# Mutating a minibinder against a putative zinc ribbon protein

The target is a putative zinc ribbon domain-containing protein from unclassified Bacteroidota.

Target sequence: MEKQICQSCGITLTEENKGLNADKSQNEEYCHYCFNYGEFTEPKMTLDLQIKKLSEMAISNFNLSEDEALTMAKKTLPKLKRWQH

Starting binder: KKKISDAKREAKERLKEIKREFQRIADDSDSDRDDDGDFSDEEVLRILDKFIEALEDKDGNFDEFMLDFLLNFLEQAILALLAARRKRRRDD

Folding the sequences together gives this model.
């Protein structure tokens, strides 16, 4: 079974967390935290800000070092579709 | 409810599988790789252990979004590191 992953933030897409297109059909690329009704919920988010946000969560919730968290984020997030342009 | 405890158990099992696979690949490469600023084998294992330890915590006030988000984040980072190590082993 192929796993679908939100192309903005990297979480697993499920039938319960998929974002909605403008016509309210389910979006197959983005979760509802990042994308709703055809629009990104934070349209000014940048790759650098997303890296910082995720790194801070990893440090705060899992006690990673700053270097560990930044390296992890920098290795994964740039490959997501939202950030490749 | 049961959503949080089920998500934690599944996440812990996924991390243990990833850890086992990583150890298998690290043992197969049999090298002390450094350079290019990537994680060492010990750092990856320590990160995995920190995630597993956090999932065994305690109050369990983790948001399901944050838990899933960080696990997929970690899984993809580790898989990318494993792929990079396989490439370097062949080039050497």
């Amino acid at each position: 079974m192929e796993k679908q992953i939100c192309q903005s933030c990297g979480i697993t897409l499920t039938e319960e967390n998929k974002g909605l297109n403008a016509d309210k059909s389910q979006n197959e690329e983005y979760c509802h935290y990042c994308f709703n009704y055809g629009e990104f919920t934070e349209p000014k988010m940048t790759l650098d800000l997303q890296i910082k946000k995720l790194s801070e969560m990893a440090i705060s919730n899992f006690n990673l070092s700053e270097d560990e968290a930044l390296t992890m984020a920098k290795k994964t997030l740039p490959k997501l579709k939202r950030w490749q342009h | 409810k049961k959503k949080i405890s089920d998500a934690k158990r599944e996440a812990k099992e996924r991390l243990k599988e990833i850890k086992r696979e990583f150890q298998r690949i690290a043992d197969d490469s049999d090298s002390d790789r450094d350079d290019d600023g990537d994680f060492s084998d010990e750092e990856v294992l320590r990160i995995l252990d920190k995630f597993i330890e956090a999932l065994e915590d305690k109050d369990g006030n983790f948001d399901e979004f944050m838990l899933d988000f960080l696990l997929n984040f970690l899984e993809q980072a580790i898989l990318a590191l494993l792929a990079a190590r396989r490439k370097r082993r062949r080039d050497d």

All structures and effects on binding described here are computed predictions, not measurements.

## Step 1: Met66Asn and Asn72Ser

Q: What do Met66Asn and Asn72Ser, both in the binder's third helix, do to the starting design?

A: The prediction is about level, so the starting design remains the current lead. Met66 rests against target Met57 and Asn61, whereas Asn66 meets target Phe62. Ser72 keeps the contacts with target Ile11 and Thr12 and adds a hydrogen bond to the latter's backbone. The mutations may each be neutral or may cancel out.

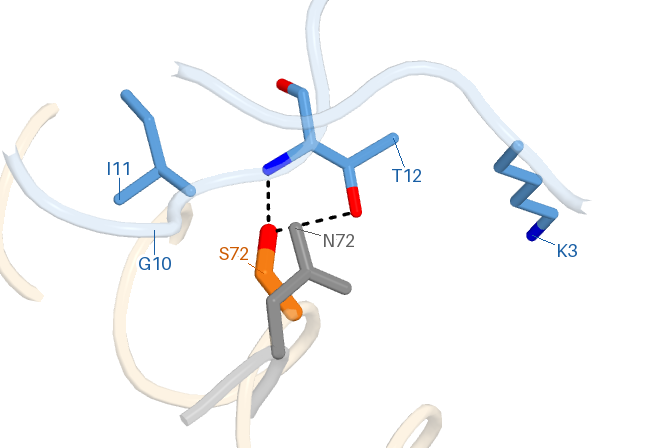
Asn72Ser is shown with target Gly10, Ile11 and Thr12, the old side chain in gray, the new in orange and the target's residues in blue. Here and below, any dashes link polar atoms that lie close in one sampled model; the text counts only contacts that most of the models share.

## Step 2: Glu43Met

Q: How does Glu43Met, in the second helix, fare?

A: The predicted effect is neutral, and the mutation is dropped. Glu43 has no steady partner, while methionine reaches target Glu68 and Thr71. Added contact alone does not guarantee a gain.

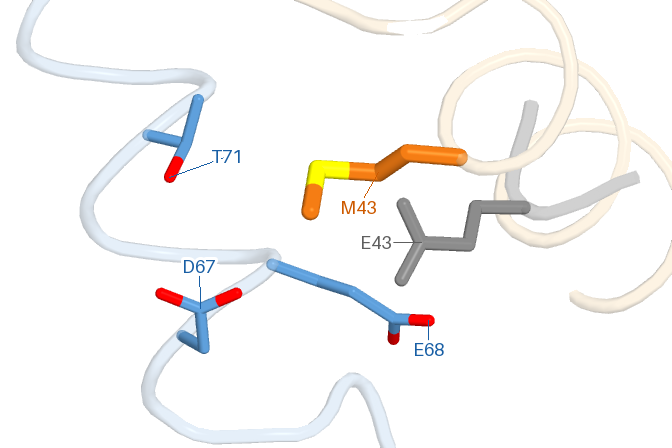
Glu43Met is shown with target Asp67, Glu68 and Thr71.

## Step 3: Leu70Ala

Q: What follows when Leu70Ala shortens a side chain in the third helix?

A: The variant comes out about even, so leucine stays. Alanine still touches target Phe62, and binder Asn72 gains contact with target Gly10. A small nonpolar residue appears adequate in this background.

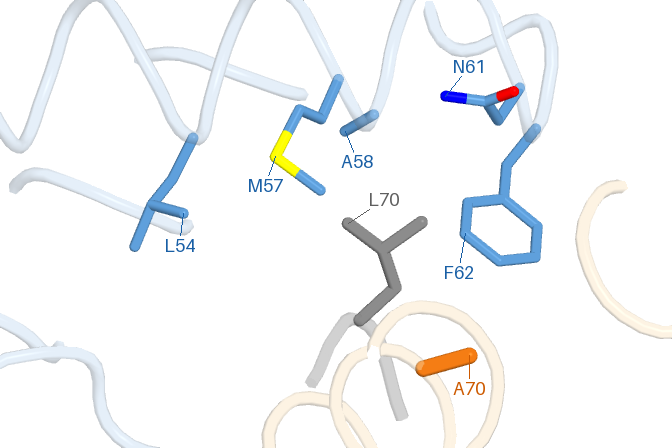
Leu70Ala appears beside target Met57, Ala58 and Phe62.

## Step 4: Ala54Leu and Leu81Asn

Q: What comes of pairing Ala54Leu in the second helix with Leu81Asn in the third?

A: The pair comes out behind in the prediction and is discarded. Leu54 meets target Phe62 just as alanine does, but binder Lys50 loses its packing against target Leu64. Position 81 has no steady target contact either way. Crowding at 54 is plausible, though an effect of Asn81 on the binder's own helix cannot be excluded.

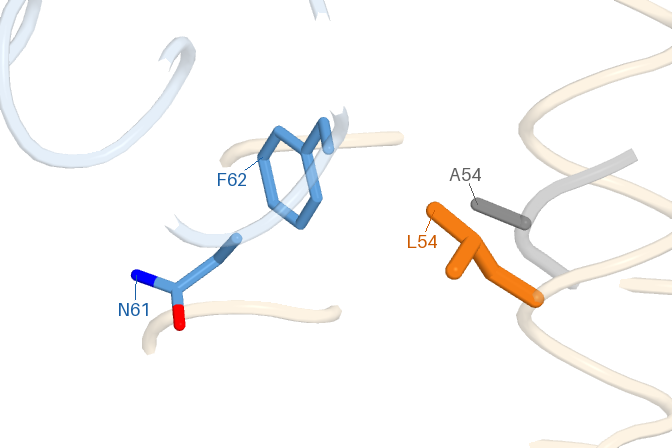
Ala54Leu is drawn with target Asn61 and Phe62.

## Step 5: Asp68Asn and Phe73His

Q: How does the design respond to Asp68Asn and Phe73His in the third helix?

A: The predicted effect is positive, and this becomes the current lead. Asn68 keeps a hydrogen bond to the backbone of target Thr12, gives up the one to its side chain, and packs against target Ile11 and Thr12.

Phe73 lies against target Met72, Ala73 and Thr76. His73 sits among target Leu54, Met72, Thr76 and Leu77, hydrogen bonding to that threonine and to the target's Cys9 backbone. A ring with polar nitrogens seems to suit this partly polar pocket, although neither mutation can be credited alone.

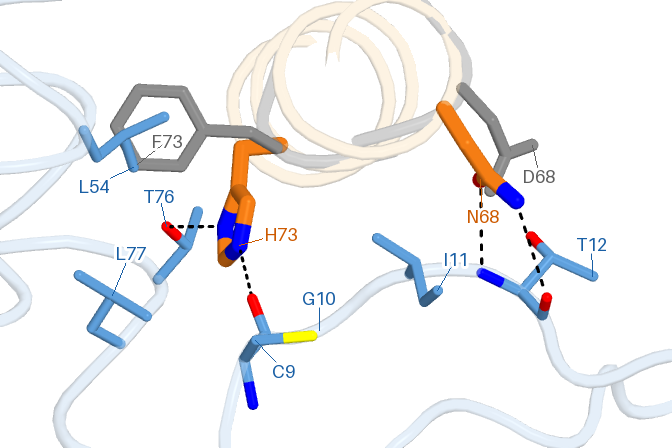
Phe73His and Asp68Asn are shown with target Cys9, Ile11, Thr12, Leu54 and Thr76.

## Step 6: Phe62Leu and His73Gln

Q: What happens with Phe62Leu, in the binder loop before the third helix, plus His73Gln?

A: This variant falls far behind in the prediction and is dropped. Binder Leu62 still touches target Phe62 and adds target Asn61. Gln73 holds on to target Thr76 but loses histidine's other packing and its bond to the target's Cys9 backbone. The missing ring is a likely cause, though this step does not isolate it.

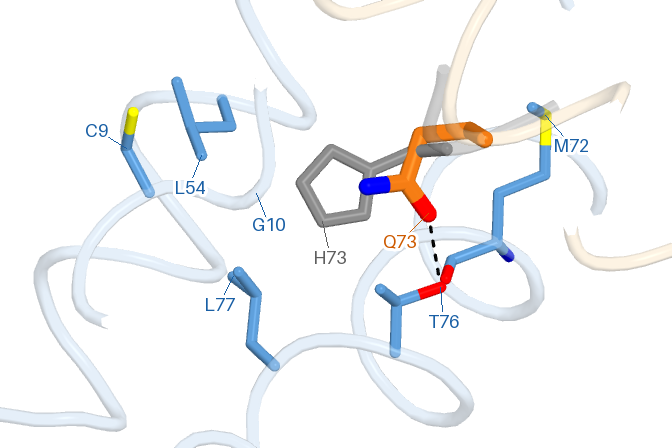
His73Gln appears among target Cys9, Leu54, Met72, Thr76 and Leu77.

## Step 7: Phe65Gly and Leu70Glu

Q: Where do Phe65Gly and Leu70Glu, in the third helix, leave the design?

A: The predicted effect is strongly negative, so neither is kept. Phe65 rests on target Ile11 and Tyr33, while glycine only grazes the tyrosine. Leu70 lies against target Met57, Ala58 and Phe62, and glutamate brings a charge into that greasy patch, albeit with a hydrogen bond to the alanine's backbone. Lost packing, glycine's flexibility and the cost of burying charge could all contribute.

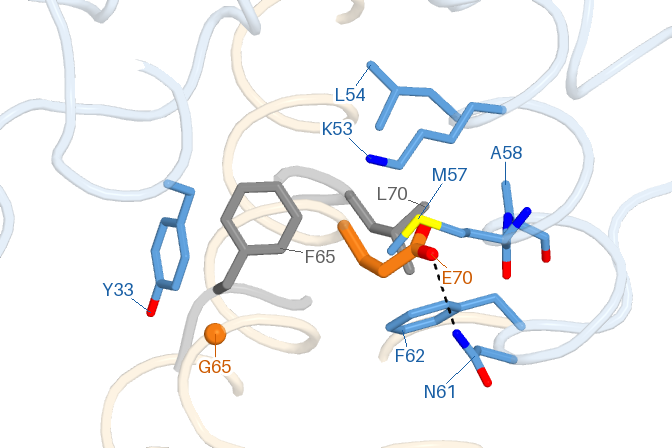
Leu70Glu and Phe65Gly are drawn with target Tyr33, Met57, Ala58 and Phe62.

## Step 8: Leu71Glu and Ala80Leu

Q: What is the effect of Leu71Glu and Ala80Leu in the same helix?

A: The design comes out far behind the current lead, which stands. Both original residues make only glancing contact, whereas Glu71 forms a salt bridge with target Lys3 and Leu80 leans on target Lys75. However, binder Phe69 and Leu70 lose target Met57, and Leu70 also loses target Ala58. The new contacts may shift the helix off its hydrophobic footing.

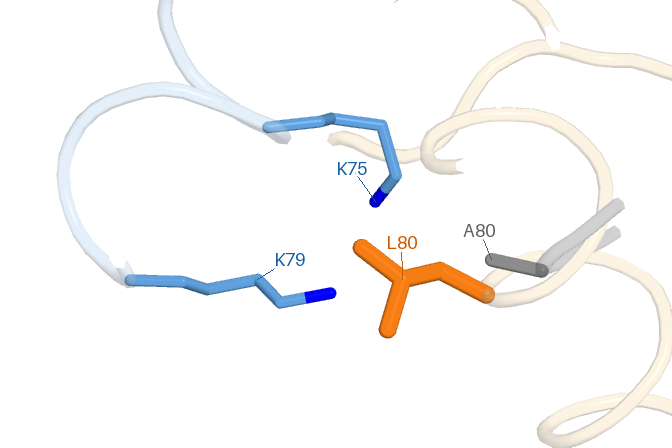
Ala80Leu is shown near target Lys75 and Lys79.

## Step 9: Phe51Tyr and Leu55Tyr

Q: How do Phe51Tyr and Leu55Tyr fare in the second helix?

A: They land far behind in the prediction and are discarded. In the current lead, Phe51 packs against target Phe62 and Leu64, and Leu55 brushes that phenylalanine. The variant cannot be placed reliably on the target, so its contacts are unknown. This nonpolar patch may not accommodate hydroxyl groups or extra bulk.

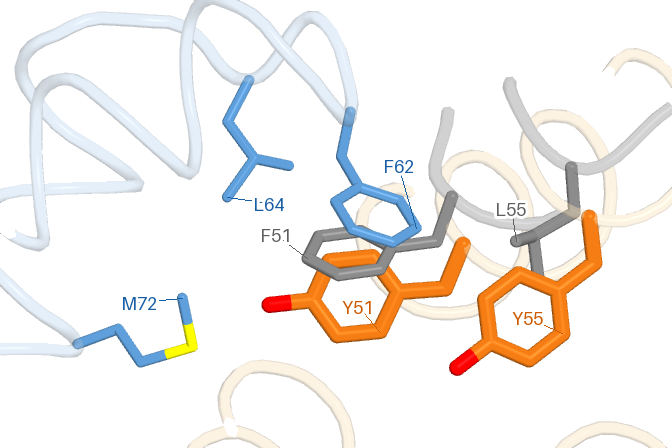
Phe51Tyr and Leu55Tyr appear with target Phe62, Leu64 and Met72.

## Step 10: Arg46Lys and Ile47Lys

Q: What do Arg46Lys and Ile47Lys do in the second helix?

A: Their predicted effect is large and negative, and both are dropped. Arg46 forms a salt bridge with target Glu68, and Ile47 rests against target Leu64 and Glu68. No trustworthy arrangement emerges for the variant. Lysine preserves the charge at 46, making the new charge at 47 the more drastic change, but either could be responsible.

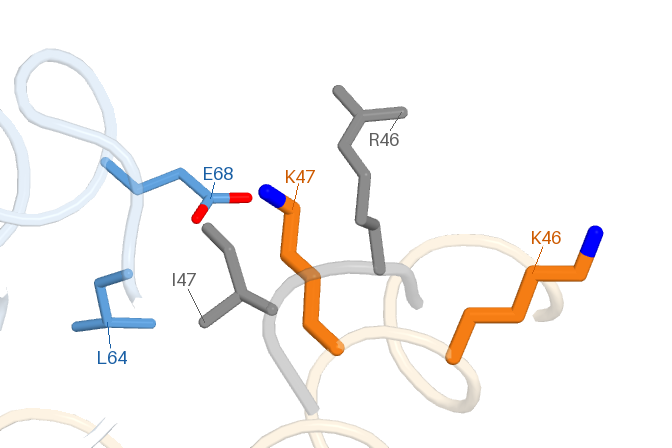
Ile47Lys and Arg46Lys are drawn beside target Leu64 and Glu68.

## Step 11: Met66His

Q: How does Met66His, in the third helix, compare with the current lead?

A: It comes out behind in the prediction, so methionine stays. Histidine keeps the contact with target Met57 but not with target Asn61, and binder Asn68 stops packing against target Thr12. A flexible chain may follow this surface better than a rigid ring, although methionine is replaced without net cost within the pair in step 1.

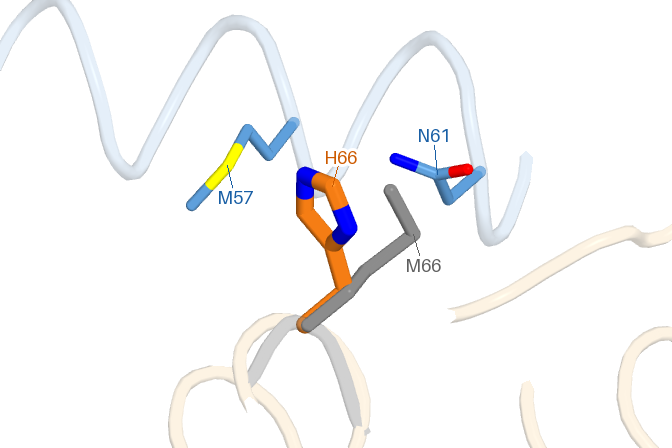
Met66His is shown with target Met57 and Asn61.

## Step 12: Phe62Pro

Q: What does Phe62Pro do in the binder's loop?

A: The predicted effect is strongly negative, and proline is rejected. Binder Phe62 lies against target Phe62, whereas proline only skims target Asn61. Binder His73 also trades target Met72 for Gly10. Proline removes a hydrophobic contact and probably reshapes the loop by restricting its backbone.

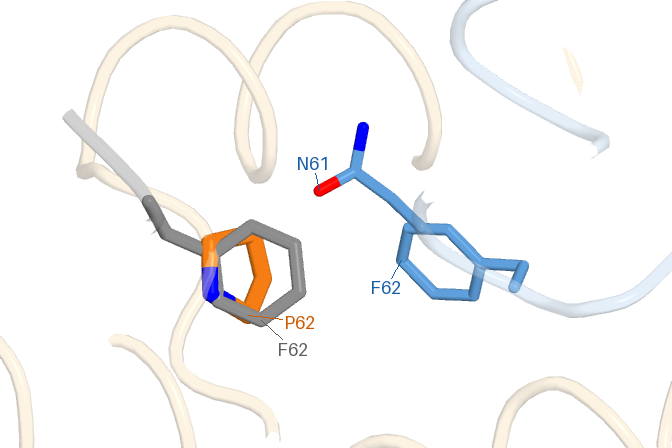
Phe62Pro appears next to target Asn61 and Phe62.

## Step 13: His73Trp and Leu74Tyr

Q: What results from His73Trp and Leu74Tyr in the third helix?

A: The pair comes out behind in the prediction and is not kept. Trp73 fills the pocket and bonds to target Thr76, but lacks the bond to the target's Cys9 backbone. Tyr74 keeps leucine's contact with target Met72 and adds target Ala58 and Leu64. Meanwhile, binder Asn68 and Phe69 each lose some packing, suggesting that the larger rings displace their neighbours.

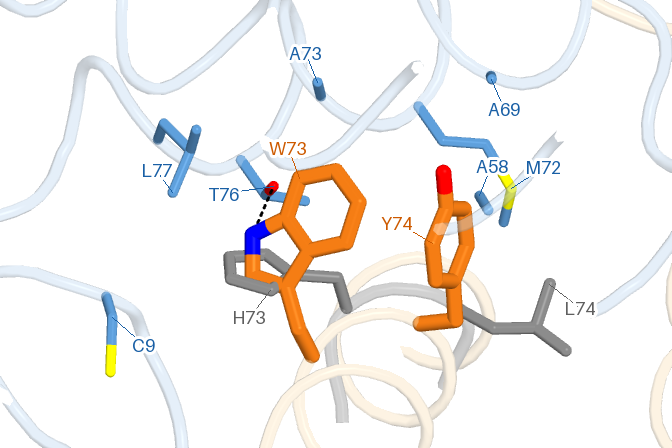
His73Trp and Leu74Tyr are drawn with target Cys9, Ala58, Met72 and Thr76.

## Step 14: Arg46Tyr and Leu74Ala

Q: How does Arg46Tyr in the second helix combine with Leu74Ala in the third?

A: The prediction puts this variant far behind, leaving the current lead in place. Tyrosine cannot make arginine's salt bridge to target Glu68, and alanine has less reach toward target Met72 than leucine. Either loss could matter, but the modelled complex is too uncertain to tell.

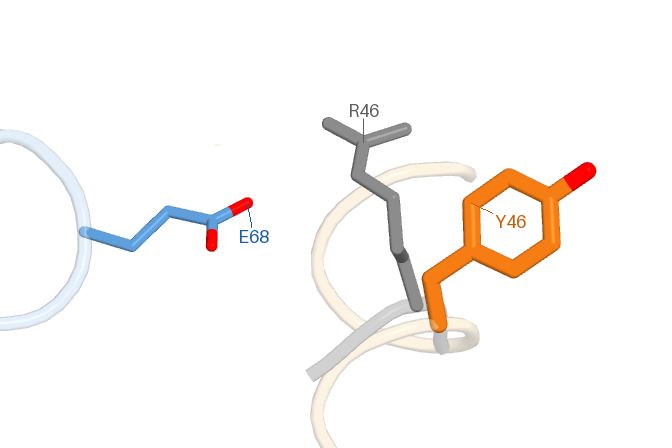
Arg46Tyr is shown with target Glu68.

## Step 15: Asn68His

Q: What changes with Asn68His in the third helix?

A: The predicted effect is about neutral, and asparagine stays. Histidine still touches target Ile11 but loses both the packing and the backbone hydrogen bond with target Thr12. Those contacts therefore seem dispensable at this position.

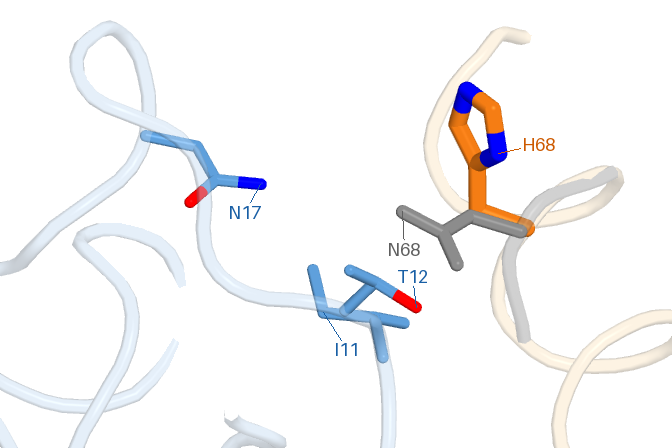
Asn68His appears with target Ile11, Thr12 and Asn17.

## Step 16: Asn72Ser and Leu81Val

Q: Where do Asn72Ser and Leu81Val, in the third helix, leave the design?

A: It comes out ahead in the prediction and becomes the current lead. Ser72 keeps asparagine's hydrogen bond to the backbone of target Gly10, while adding packing against target Ile11 and a bond to target Thr12. Binder His73 and Gln76 now reach that glycine too, though binder Leu74 leaves target Met72.

Position 81 still has no steady partner. The smaller serine may let the helix settle against the target's loop, but it is not tested alone, and its pairing in step 1 brings no gain.

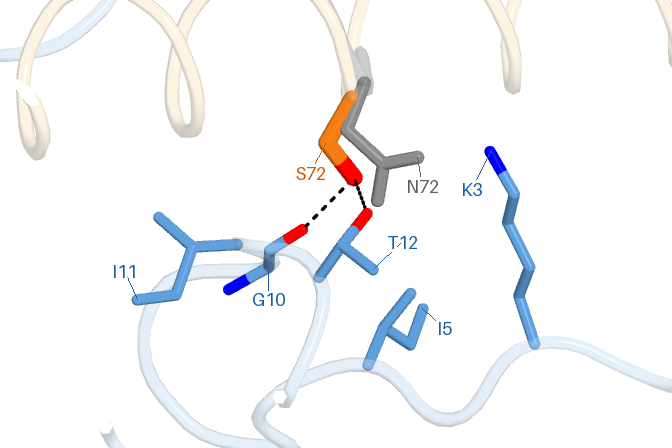
Asn72Ser is drawn with target Gly10, Ile11 and Thr12.

## Step 17: Ala77Leu

Q: What follows when Ala77Leu enlarges a side chain in the third helix?

A: The predicted effect is negative, so alanine stays. Ala77 grazes target Met72 and Thr76, while leucine presses against target Met72 and Lys75. Elsewhere, binder Leu55 loses target Phe62 and binder Phe65 loses target Lys53. The extra bulk may act as a wedge.

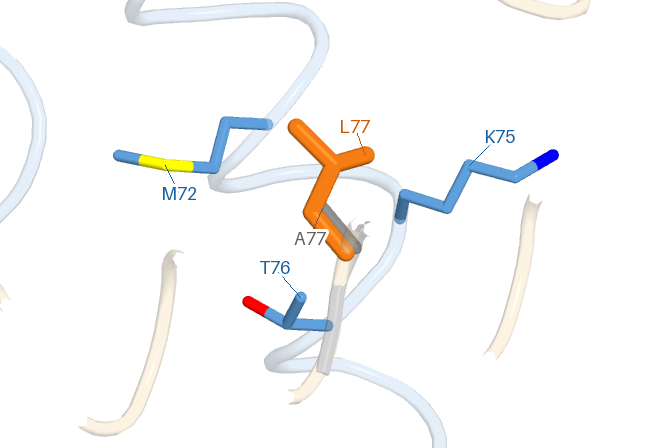
Ala77Leu is shown beside target Met72, Lys75 and Thr76.

## Step 18: Glu43Met and Phe62Leu

Q: How do Glu43Met in the second helix and Phe62Leu in the loop fare together?

A: They come out about level and are not carried forward. Met43 removes a negative charge near target Asp67 and touches target Glu68 and Thr71, but binder Asp38 loses its salt bridge to target Lys75. Binder Leu62 retains target Phe62 and adds target Asn61. Leucine seems tolerable here, which points toward His73Gln as the main liability in step 6.

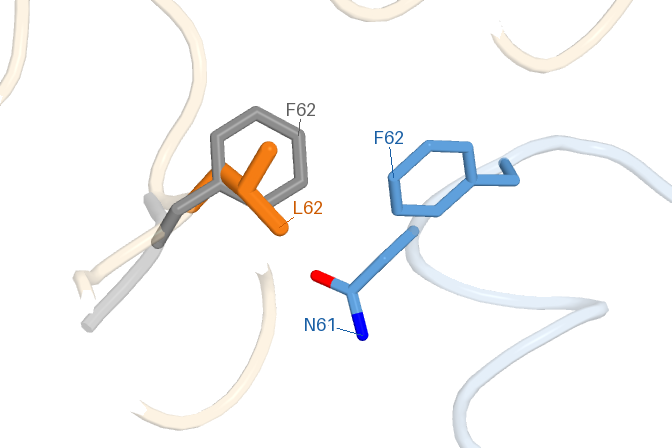
Phe62Leu appears with target Asn61 and Phe62.

## Step 19: Lys50Leu

Q: What is the effect of Lys50Leu in the second helix?

A: The predicted effect is positive, making this the current lead. Lys50 forms a salt bridge with target Glu68, bonds to the backbone of target Asn63 and rests on target Leu64. Leucine keeps only the last contact. Elsewhere, the backbone of binder Asp36 bonds to target Lys75, and binder Leu70 reaches target Leu54. Lysine's polar contacts may not repay the cost of shedding water beside a hydrophobic residue.

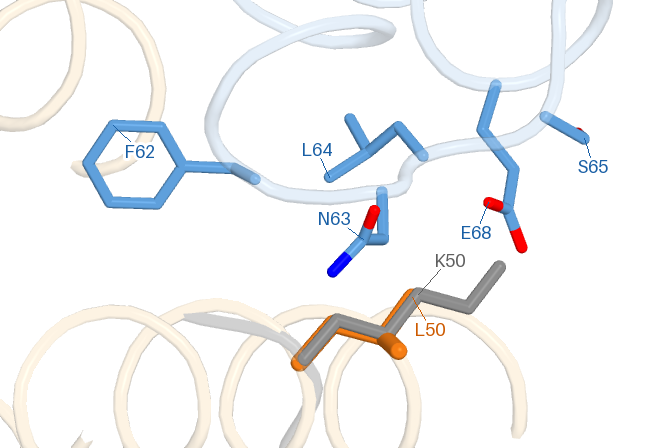
Lys50Leu is drawn with target Asn63, Leu64 and Glu68.

## The design with Lys50Leu, Asp68Asn, Asn72Ser, Phe73His and Leu81Val

The best design overall carries these mutations and comes out far ahead of the start, with a confidently predicted interface.

Final sequence: KKKISDAKREAKERLKEIKREFQRIADDSDSDRDDDGDFSDEEVLRILDLFIEALEDKDGNFDEFMLNFLLSHLEQAILAVLAARRKRRRDD

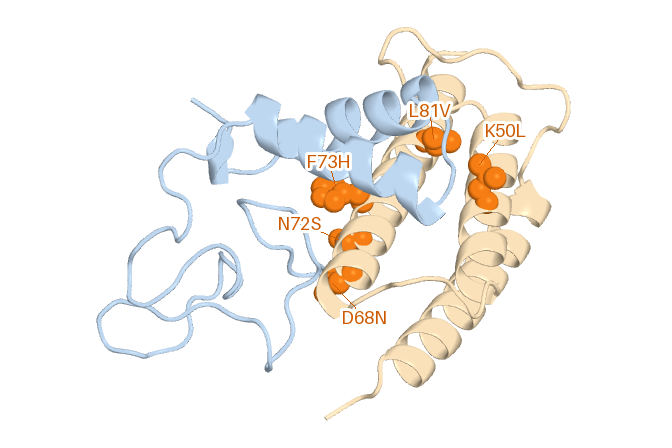
The whole complex shows the target in pale blue and the binder in pale orange, with side chains that differ from the start as orange spheres.

## What this target wants

The predictions favor hydrophobic cover for target Phe62 and Leu64, supplied by binder Ile47, Leu50, Phe51 and Phe62. Binder Phe65, Phe69 and Leu70 extend that cover across target Ile11, Leu54 and Met57. Near the target's Cys9 to Thr12 loop and Thr76, the favored designs carry compact hydrogen bonding residues, serine at 72 and histidine at 73. They also retain salt bridges from binder Asp38, Arg46 and Glu75 to target Lys75, Glu68 and Lys3, respectively.

The predictions disfavor proline at binder position 62, histidine at 66 and leucine at 77. Paired mutations also caution against charges at 47, 70 and 71, tyrosines at 51 and 55, glycine at 65, and glutamine or tryptophan at 73. A new contact seems worth little if it disturbs the packing already in place.